# Nanobody Recognition of the Thioesterase THEM4

The target is the acyl-coenzyme A thioesterase THEM4 from Clostridia, and the binder is a nanobody. The structures and all effects on binding described here are reasonable estimates from computation, not laboratory measurements. Residues are numbered sequentially along each chain as shown.

Target, THEM4: MRQSNNRCFGCGDANPIGLHMQFQQDGDFLCSEVVVGSEYEGYQGVVHGGIVSTLLDEIMANHLYALGYTVMTAELQVRFIHPVPAGETIRLSSRIRTINRHNLYEAEAWATLPDGRVAARGQAKMLPLK

Starting nanobody, the first baseline: QVKLEESGGGSVQTGGSLRLTCAASGRTFSKYNMGWFRQAPGKEREFVSGILSSRKGRGYADSVKGRFTISRDNAKNTVDLQMNSLKPEDTAIYYCAAHSYPDAIDVEDLYQYWGQGTQVTVSS

Predicted complex (target, then binder):
Amino acid sequence: MRQSNNRCFGCGDANPIGLHMQFQQDGDFLCSEVVVGSEYEGYQGVVHGGIVSTLLDEIMANHLYALGYTVMTAELQVRFIHPVPAGETIRLSSRIRTINRHNLYEAEAWATLPDGRVAARGQAKMLPLK
Amino acid sequence: QVKLEESGGGSVQTGGSLRLTCAASGRTFSKYNMGWFRQAPGKEREFVSGILSSRKGRGYADSVKGRFTISRDNAKNTVDLQMNSLKPEDTAIYYCAAHSYPDAIDVEDLYQYWGQGTQVTVSS
Repeated sequence: MRQSNNRCFGCGDANPIGLHMQFQQDGDFLCSEVVVGSEYEGYQGVVHGGIVSTLLDEIMANHLYALGYTVMTAELQVRFIHPVPAGETIRLSSRIRTINRHNLYEAEAWATLPDGRVAARGQAKMLPLK
Repeated sequence: QVKLEESGGGSVQTGGSLRLTCAASGRTFSKYNMGWFRQAPGKEREFVSGILSSRKGRGYADSVKGRFTISRDNAKNTVDLQMNSLKPEDTAIYYCAAHSYPDAIDVEDLYQYWGQGTQVTVSS
């Protein structure tokens, strides 16, 4: 999976404090397994909600990028359902909802715990970069 | 590409037990995440329990946690739901469902394949 920026906080492999997401296409879904360490905690032992939001945004944006669309997030909605324990492997998954001729790009994403329960759900509206 | 058939439904008294079985046809059963959903009369269908294709991940709705146990047998192409300590509120049609991606058990709209359902009735 190609990187749009090797210093991206989400997926850049040259960012020393980055999340270093790596992506794999799986049918209509883009997926990534990630472990978020204790340096990104909010409450003790729990990954900060902002970091979870970054993971969701990143996989949706990279999903569109992988399909050839260069976009910026215009709106991100995140529903937090269960805490994400620091140090646990979580799986990010994304599905594209809308690609249309009115410059509307929509995606959704999930962060799932090892047992398969959804810890957080994201929806994004994205605008093309010219 | 997978066909699902539920069995084991029936009537039982409060506090009783039932075991539901979902039989699947298809060579790729082991790749599917499996779920049980239920729908009571006049209510929306709701998640009950699910098990990931890896068998390591299994989860439960809060209302059934501790009372229900999900398991799968890839050699027999079955998923079972052991339901203990049944209550009248557990009365519903129970559906088995399957999907292959992503690894999420409690997102209903991801499930591509559904069984016909089996009735469970718990009398007081």

## CDR2 and the Two Ends of CDR3

The first variant carried four replacements: Arg55Gly and Gly57Pro in CDR2, and Ser100Ala and Gln112Asp near the two ends of CDR3. In the baseline, Gly57 lay lightly against the target's Pro114 and Asp115, while the other three had no lasting contact with the target. Arg55Gly, Gly57Pro, Ser100Ala and Gln112Asp on the target: probable impairment. The baseline was kept. Pro57 now packed against Asp115, but the whole binder shifted. Binder Tyr101 gained contacts with Arg95 and Trp110 and lost Asp26, while binder Leu52 lost Gly116. With gains and losses mixed, the contacts do not explain the result.

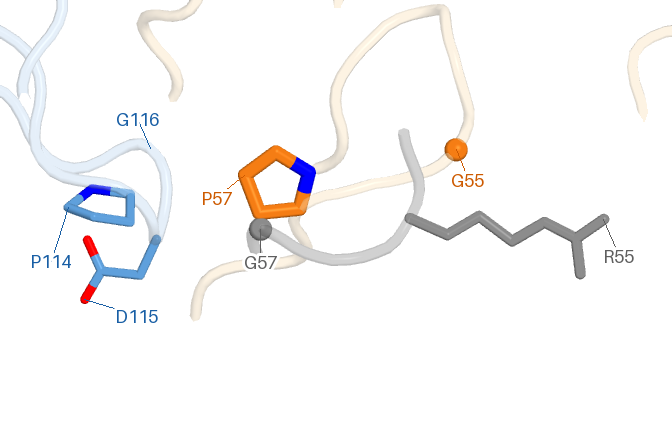
Close-up of Gly57Pro and Arg55Gly near target residues Pro114, Asp115 and Gly116, with the old side chains gray, the new ones orange and the target's residues blue. Here and below, any dashes link polar atoms that lie close in one sampled model; some don't hold up in repeat predictions, and the text doesn't count them.

## Pro102 and Its Neighbours in CDR3

The next variant had a single replacement, Pro102Phe. Pro102, in CDR3, packed on the target's Phe29 and Ser93. Applied to this binder, Pro102Phe was predicted to be neutral for binding the target, and the baseline stayed in place. Phe102 kept both contacts and added Trp110 and Thr112, as a larger aromatic ring might. Elsewhere, however, Tyr101 lost Asp26, Asp103 no longer packed on Arg91, and Asp109 exchanged its salt bridge with Arg95 for one with Arg121. The gains and losses may simply have cancelled.

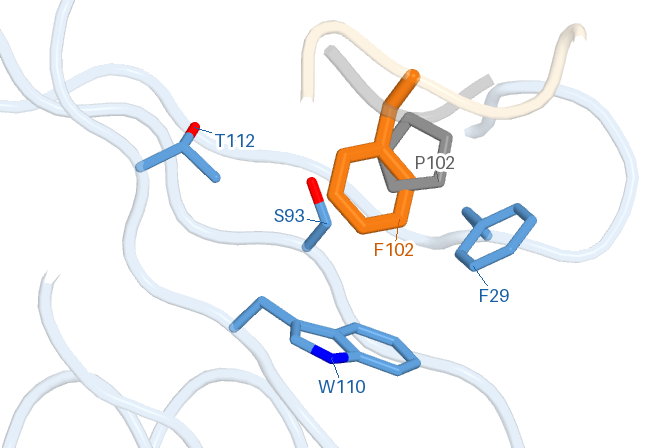
Close-up of Pro102Phe with target residues Phe29, Ser93, Trp110 and Thr112.

Four CDR3 replacements followed together: Pro102Met, Ile105Tyr, Asp106Ser and Leu110Ile. Pro102 and Leu110 both packed on target Phe29. Ile105 paired backbone to backbone with Gly116 and packed on Gly116 and Arg117, and Asp106 packed on Arg117 while its side chain hydrogen-bonded to the backbone of Val118. According to the structural model, this combination sharply decreased binding to the target, so it was not adopted. The binder could no longer be placed reliably, leaving no new contacts to read. One possible factor is that Ser106 lacks the negative charge that Asp106 held beside Arg117.

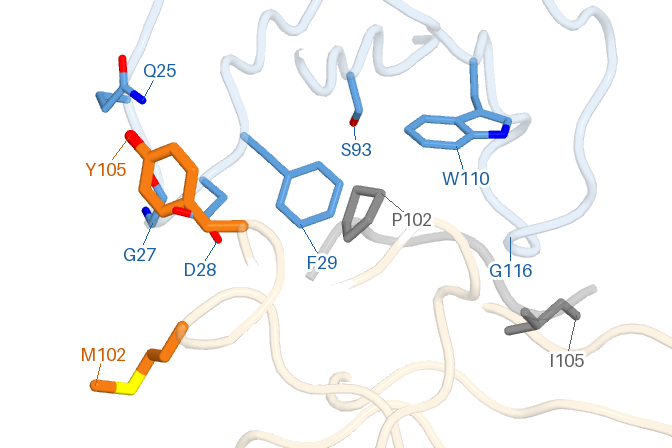
Close-up of Ile105Tyr and Pro102Met, laid onto the baseline's pose, with target residues including Phe29, Ser93, Trp110 and Gly116.

Another variant combined Gly59Leu in CDR2 with Asp103Ser, Val107Arg and Leu110Ile in CDR3. In the baseline, Gly59 lightly touched target Asp115, Asp103 packed on Arg91 and made a backbone hydrogen bond to Thr112, Val107 packed on Trp110, and Leu110 packed on Phe29. The set is worth a look, because it was predicted to impair binding to the target severely. The baseline was unchanged, and the modelled position of the variant was too uncertain to interpret. Arg107 would have set a charged side chain where a nonpolar one had met Trp110, which may have contributed.

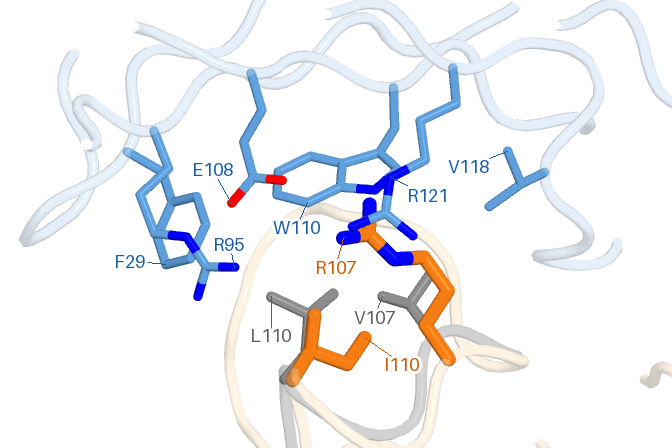
Close-up of Val107Arg and Leu110Ile, laid onto the baseline's pose, with target residues including Phe29, Arg95, Trp110 and Arg121.

Leu52Ile in CDR2 was then joined to Pro102Tyr, Asp103Tyr and Leu110Ile in CDR3. Leu52 had packed on the target's Asp115 and Gly116, Pro102 on Phe29 and Ser93, Asp103 on Arg91 with its backbone bond to Thr112, and Leu110 on Phe29. Put simply, these replacements were predicted to make the binder stick to the target far less tightly, and the baseline held. No trustworthy arrangement of the interface emerged. Tyr103 is bulky and uncharged where a small acid had faced Arg91, a plausible part of the problem.

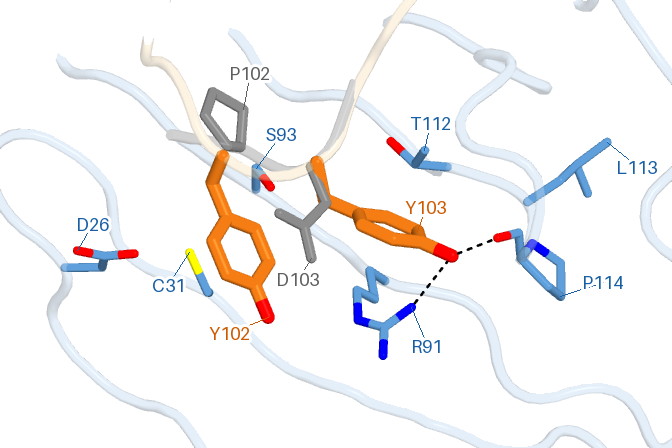
Close-up of Asp103Tyr and Pro102Tyr with target residues including Arg91, Ser93 and Thr112.

The following variant brought together Gly57Leu, Pro102Ile, Asp103Gly and Asp109Gln. Gly57 had only grazed target Pro114 and Asp115. Pro102 packed on Phe29 and Ser93, Asp103 met Arg91 and Thr112, and Asp109 formed a salt bridge with Arg95 despite lying near the like-charged Glu108. Modeling suggested that, upon these four replacements, the binder lost a great deal of affinity for the target. It was set aside, its contacts unresolved. Two acids facing arginines had been removed at once, which may have weakened charge pairing.

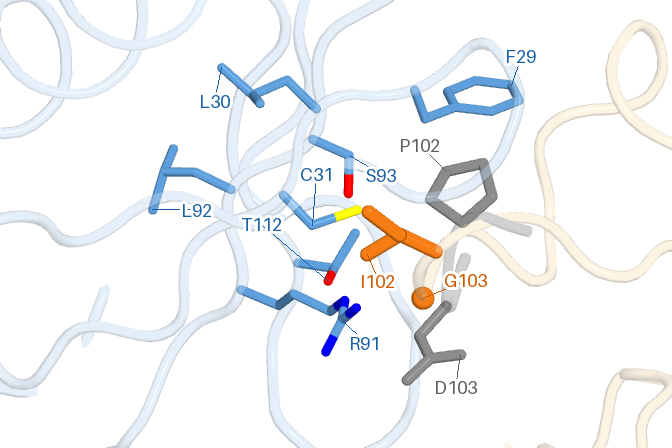
Close-up of Pro102Ile and Asp103Gly, laid onto the baseline's pose, with target residues including Phe29, Arg91, Ser93 and Thr112.

Next came Gly57Asp and Arg58Leu in CDR2, with Tyr101Thr and Leu110Ile in CDR3. Gly57 and Arg58 each made slight contact with target Asp115, and Gly57 also with Pro114. Tyr101 packed on Asp26 and Phe29, and Leu110 on Phe29. Gly57Asp, Arg58Leu, Tyr101Thr and Leu110Ile on the target: probable severe impairment. The baseline remained, and the model offered no settled interface for the variant. Asp57 would have placed a negative charge near Asp115, a likely source of repulsion, though the other three changes cannot be excluded.

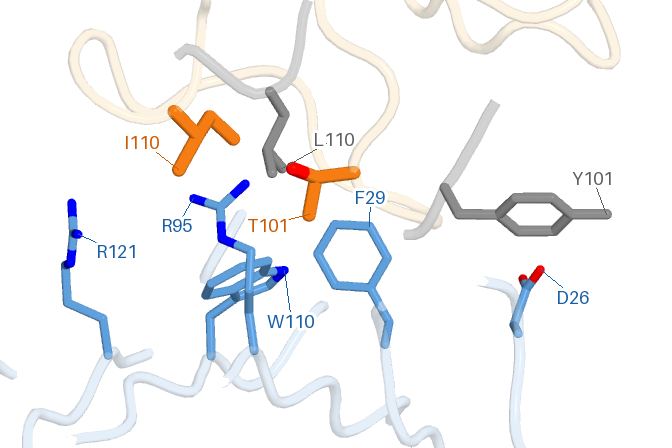
Close-up of Tyr101Thr and Leu110Ile with target residues including Asp26, Phe29 and Trp110.

## Residue 105 beside Gly116 and Arg117

A single replacement, Ile105Lys, tested the CDR3 residue that paired backbone to backbone with target Gly116 and packed on Gly116 and Arg117. Applied to this binder, Ile105Lys was predicted to be strongly detrimental to binding the target, and the baseline was retained. The predicted complex lost its definition. Lysine brings a positive charge close to Arg117, so repulsion is the probable reason.

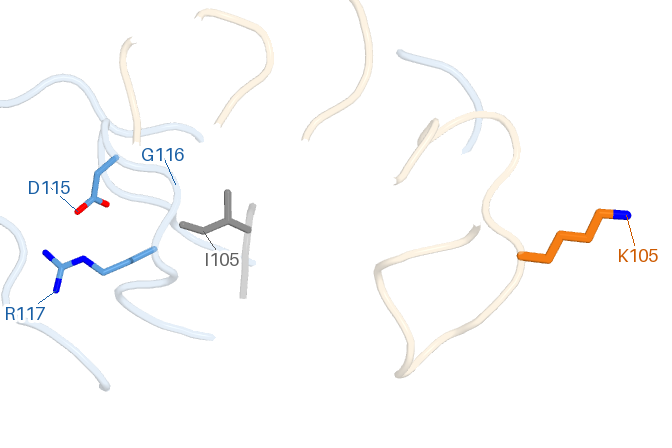
Close-up of Ile105Lys, laid onto the baseline's pose, with target residues Asp115, Gly116 and Arg117.

Residue 105 changed again in a variant with Arg58Tyr, Pro102Thr, Ile105Leu and Asp106Glu. Arg58 lightly touched target Asp115, Pro102 packed on Phe29 and Ser93, Ile105 held Gly116 and Arg117, and Asp106 contacted Arg117 and the backbone of Val118. According to the structural model, the four together greatly decreased binding to the target. They were not carried forward, and no contacts could be assigned with confidence. Glu106 keeps the negative charge but is longer, which may not suit the same site; the combination leaves this open.

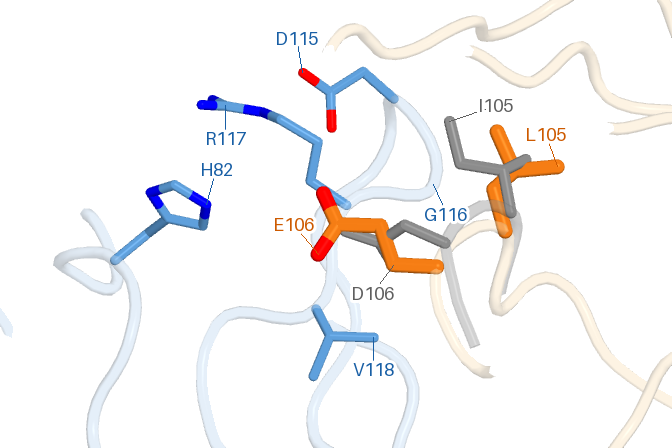
Close-up of Ile105Leu and Asp106Glu with target residues including Gly116, Arg117 and Val118.

Ile105Met was then examined alone, against the same Gly116 and Arg117 contacts. It is worth a look, because it was predicted to impair binding to the target plainly, though without dislodging the binder. The baseline stood. Met105 kept the backbone pairing and the packing on Gly116 but lost Arg117. Asp106 newly packed on Val118, while Asp103 lost its backbone bond to Thr112 and Asp109 its salt bridge with Arg95. The longer, more flexible side chain may have disturbed these neighbours.

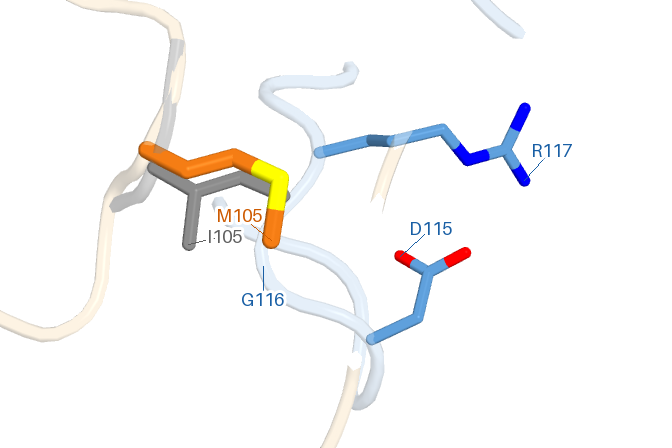
Close-up of Ile105Met with target residues Asp115, Gly116 and Arg117.

## Asp109 at the Arginine Patch

Asp109Trp was a lone replacement in the later part of CDR3, where Asp109 formed a salt bridge with target Arg95 and lay near Glu108. Put simply, Asp109Trp was predicted to make this binder stick to the target much less tightly, and the baseline was kept. The interface could not be modelled dependably. Tryptophan is large and uncharged, so it could neither replace the salt bridge nor easily occupy the space of an aspartate.

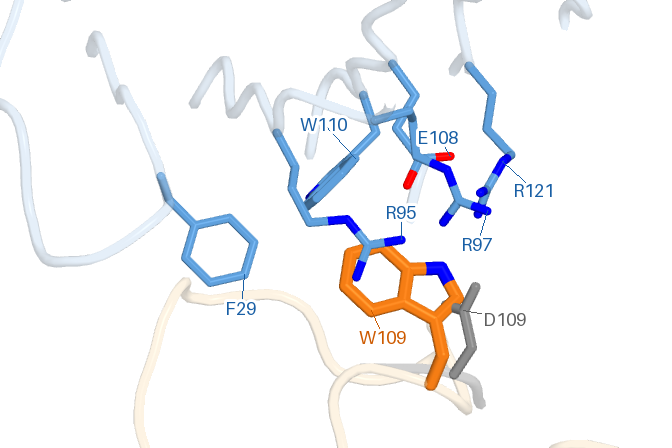
Close-up of Asp109Trp with target residues including Arg95, Glu108, Trp110 and Arg121.

## CDR2 and Residue 105 at the 115–117 Loop

Leu52Tyr and Arg58Met in CDR2 were combined with Pro102Asn and Ile105Val in CDR3. Leu52 packed on target Asp115 and Gly116, Arg58 touched Asp115 weakly, Pro102 packed on Phe29 and Ser93, and Ile105 engaged Gly116 and Arg117. Modeling suggested that, upon this set of replacements, the binder lost much of its affinity for the target. The baseline did not change, and the variant's own contacts stayed undefined. Asn102 is polar where proline had met Phe29, one possible weakness among four simultaneous changes.

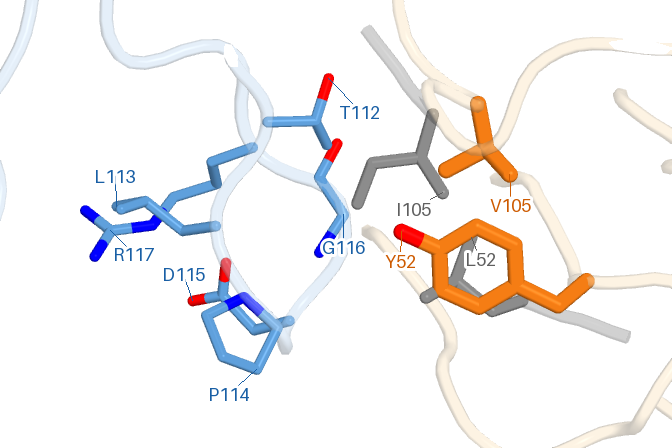
Close-up of Leu52Tyr and Ile105Val with target residues including Asp115, Gly116 and Arg117.

Ile105Val was next made by itself, at the same contacts with Gly116 and Arg117. Ile105Val on the target: probable improvement, of plain size. This variant became the new baseline. Val105 preserved the backbone pairing and the packing on Gly116, though not that on Arg117. Gly59 gained a backbone pairing with Asp115, Val107 packed on Val118, and Asp109 moved its salt bridge from Arg95 to Arg121, away from Glu108. A slightly smaller nonpolar side chain may have let the neighbours settle better. Since valine did well alone, the preceding failure probably lay in its companions or in the combination.

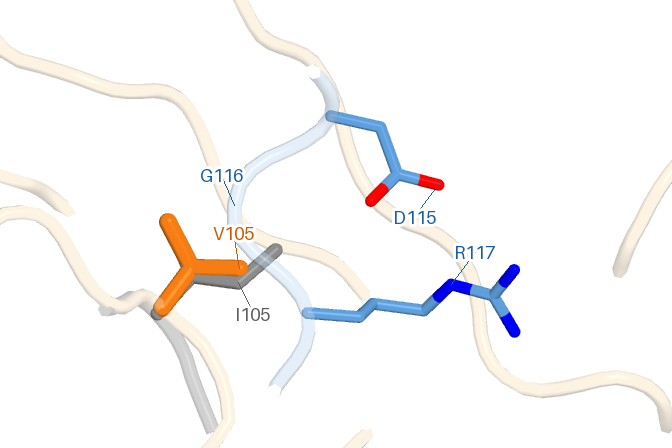
Close-up of Ile105Val with target residues Asp115, Gly116 and Arg117.

## The Centre of CDR3 against Trp110

On the Val105 baseline, a variant combined Arg58Thr in CDR2 with Tyr101Ser, Asp103Glu and Ala104Ile in CDR3. Arg58 only touched target Asp115. Tyr101 packed on Asp26 and Phe29, Asp103 had a salt bridge with Arg91 and a backbone bond to Thr112, and Ala104 lay lightly against Thr112, Gly116 and Val118. Applied to this binder, the four replacements were predicted to be strongly beneficial for binding the target, and they were carried forward. Ile104 packed on Trp110, Thr112 and Val118, and Ser101 hydrogen-bonded to Asp26. Thr58 changed little, and Glu103 made only weak contacts. The larger nonpolar surface at 104 is a plausible contributor, but the gain belongs to the set.

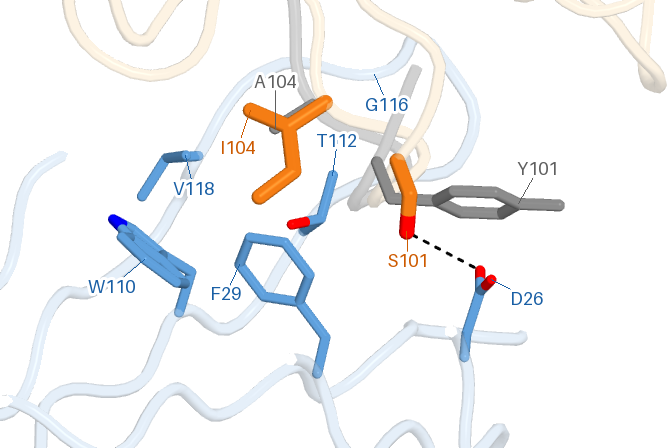
Close-up of Ala104Ile and Tyr101Ser with target residues including Asp26, Trp110, Thr112 and Val118.

From this new baseline, Thr58Asn was combined with Ile104Gln, Asp106Asn and Asp109Gly. Thr58 grazed target Asp115, Ile104 packed on Trp110, Thr112 and Val118, Asp106 held Arg117 and the backbone of Val118, and Asp109 lay loosely near Arg95. According to the structural model, this set greatly decreased binding to the target, and the baseline was left unaltered. Gln104 kept only Val118, Asn106 retained its contacts, Asn58 was much as before, and Gly109 touched nothing steadily. Polar glutamine probably suited Trp110 less well than isoleucine, although the lost acids may also have mattered.

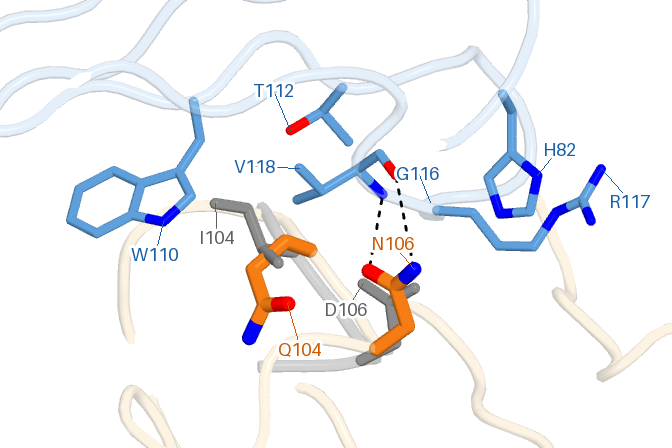
Close-up of Asp106Asn and Ile104Gln with target residues including Trp110, Thr112, Arg117 and Val118.

## The Final Complex

The best design overall was the Val105 binder with Thr58, Ser101, Glu103 and Ile104. It was predicted to bind far better than the starting nanobody.

Final nanobody: QVKLEESGGGSVQTGGSLRLTCAASGRTFSKYNMGWFRQAPGKEREFVSGILSSRKGTGYADSVKGRFTISRDNAKNTVDLQMNSLKPEDTAIYYCAAHSSPEIVDVEDLYQYWGQGTQVTVSS

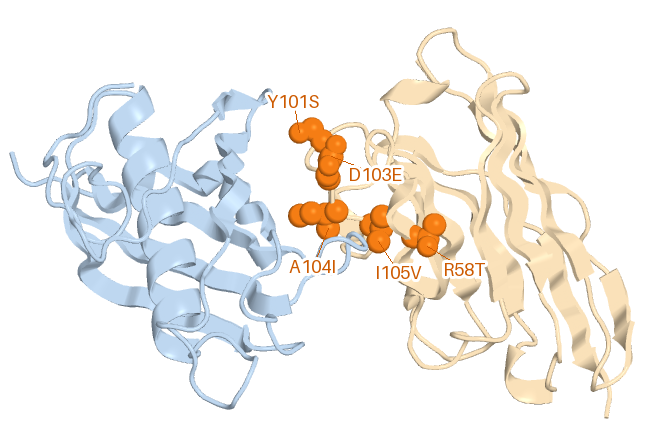
The whole final complex, with the target pale blue, the binder pale orange and the side chains that differ from the start shown as orange spheres.

## What This Target Wants from a Binder

The predictions favored a nonpolar centre of CDR3 framed by polar and acidic contacts. At 105, beside target Gly116 and Arg117, valine was preferred to isoleucine; methionine was worse and lysine much worse, each tested alone. At 104, isoleucine covered Trp110, Thr112 and Val118, and a sizeable nonpolar side chain appears suitable, though it was never isolated.

Pro102 and Leu110 supplied further nonpolar contact with Phe29. Phenylalanine at 102 was tolerated without benefit, while isoleucine at 110 appeared only in failed combinations and remains unjudged. Ser101 offered a small polar partner for Asp26.

Acids suited the arginine-rich parts of the target. Asp106 served Arg117 and Val118, and Asp109 is best kept acidic, since tryptophan there was strongly disfavored. At 103, glutamate was accepted within the best set, whereas uncharged substitutes occurred only in failing ones.

In CDR2, Leu52 packed on Gly116, Gly59 paired with the backbone of Asp115, and Arg55 formed a salt bridge with Glu33 in the final model. The predictions advise against positive charge at 105 and bulk at 109, and suggest caution with negative charge near Asp115 and with several simultaneous changes in CDR3.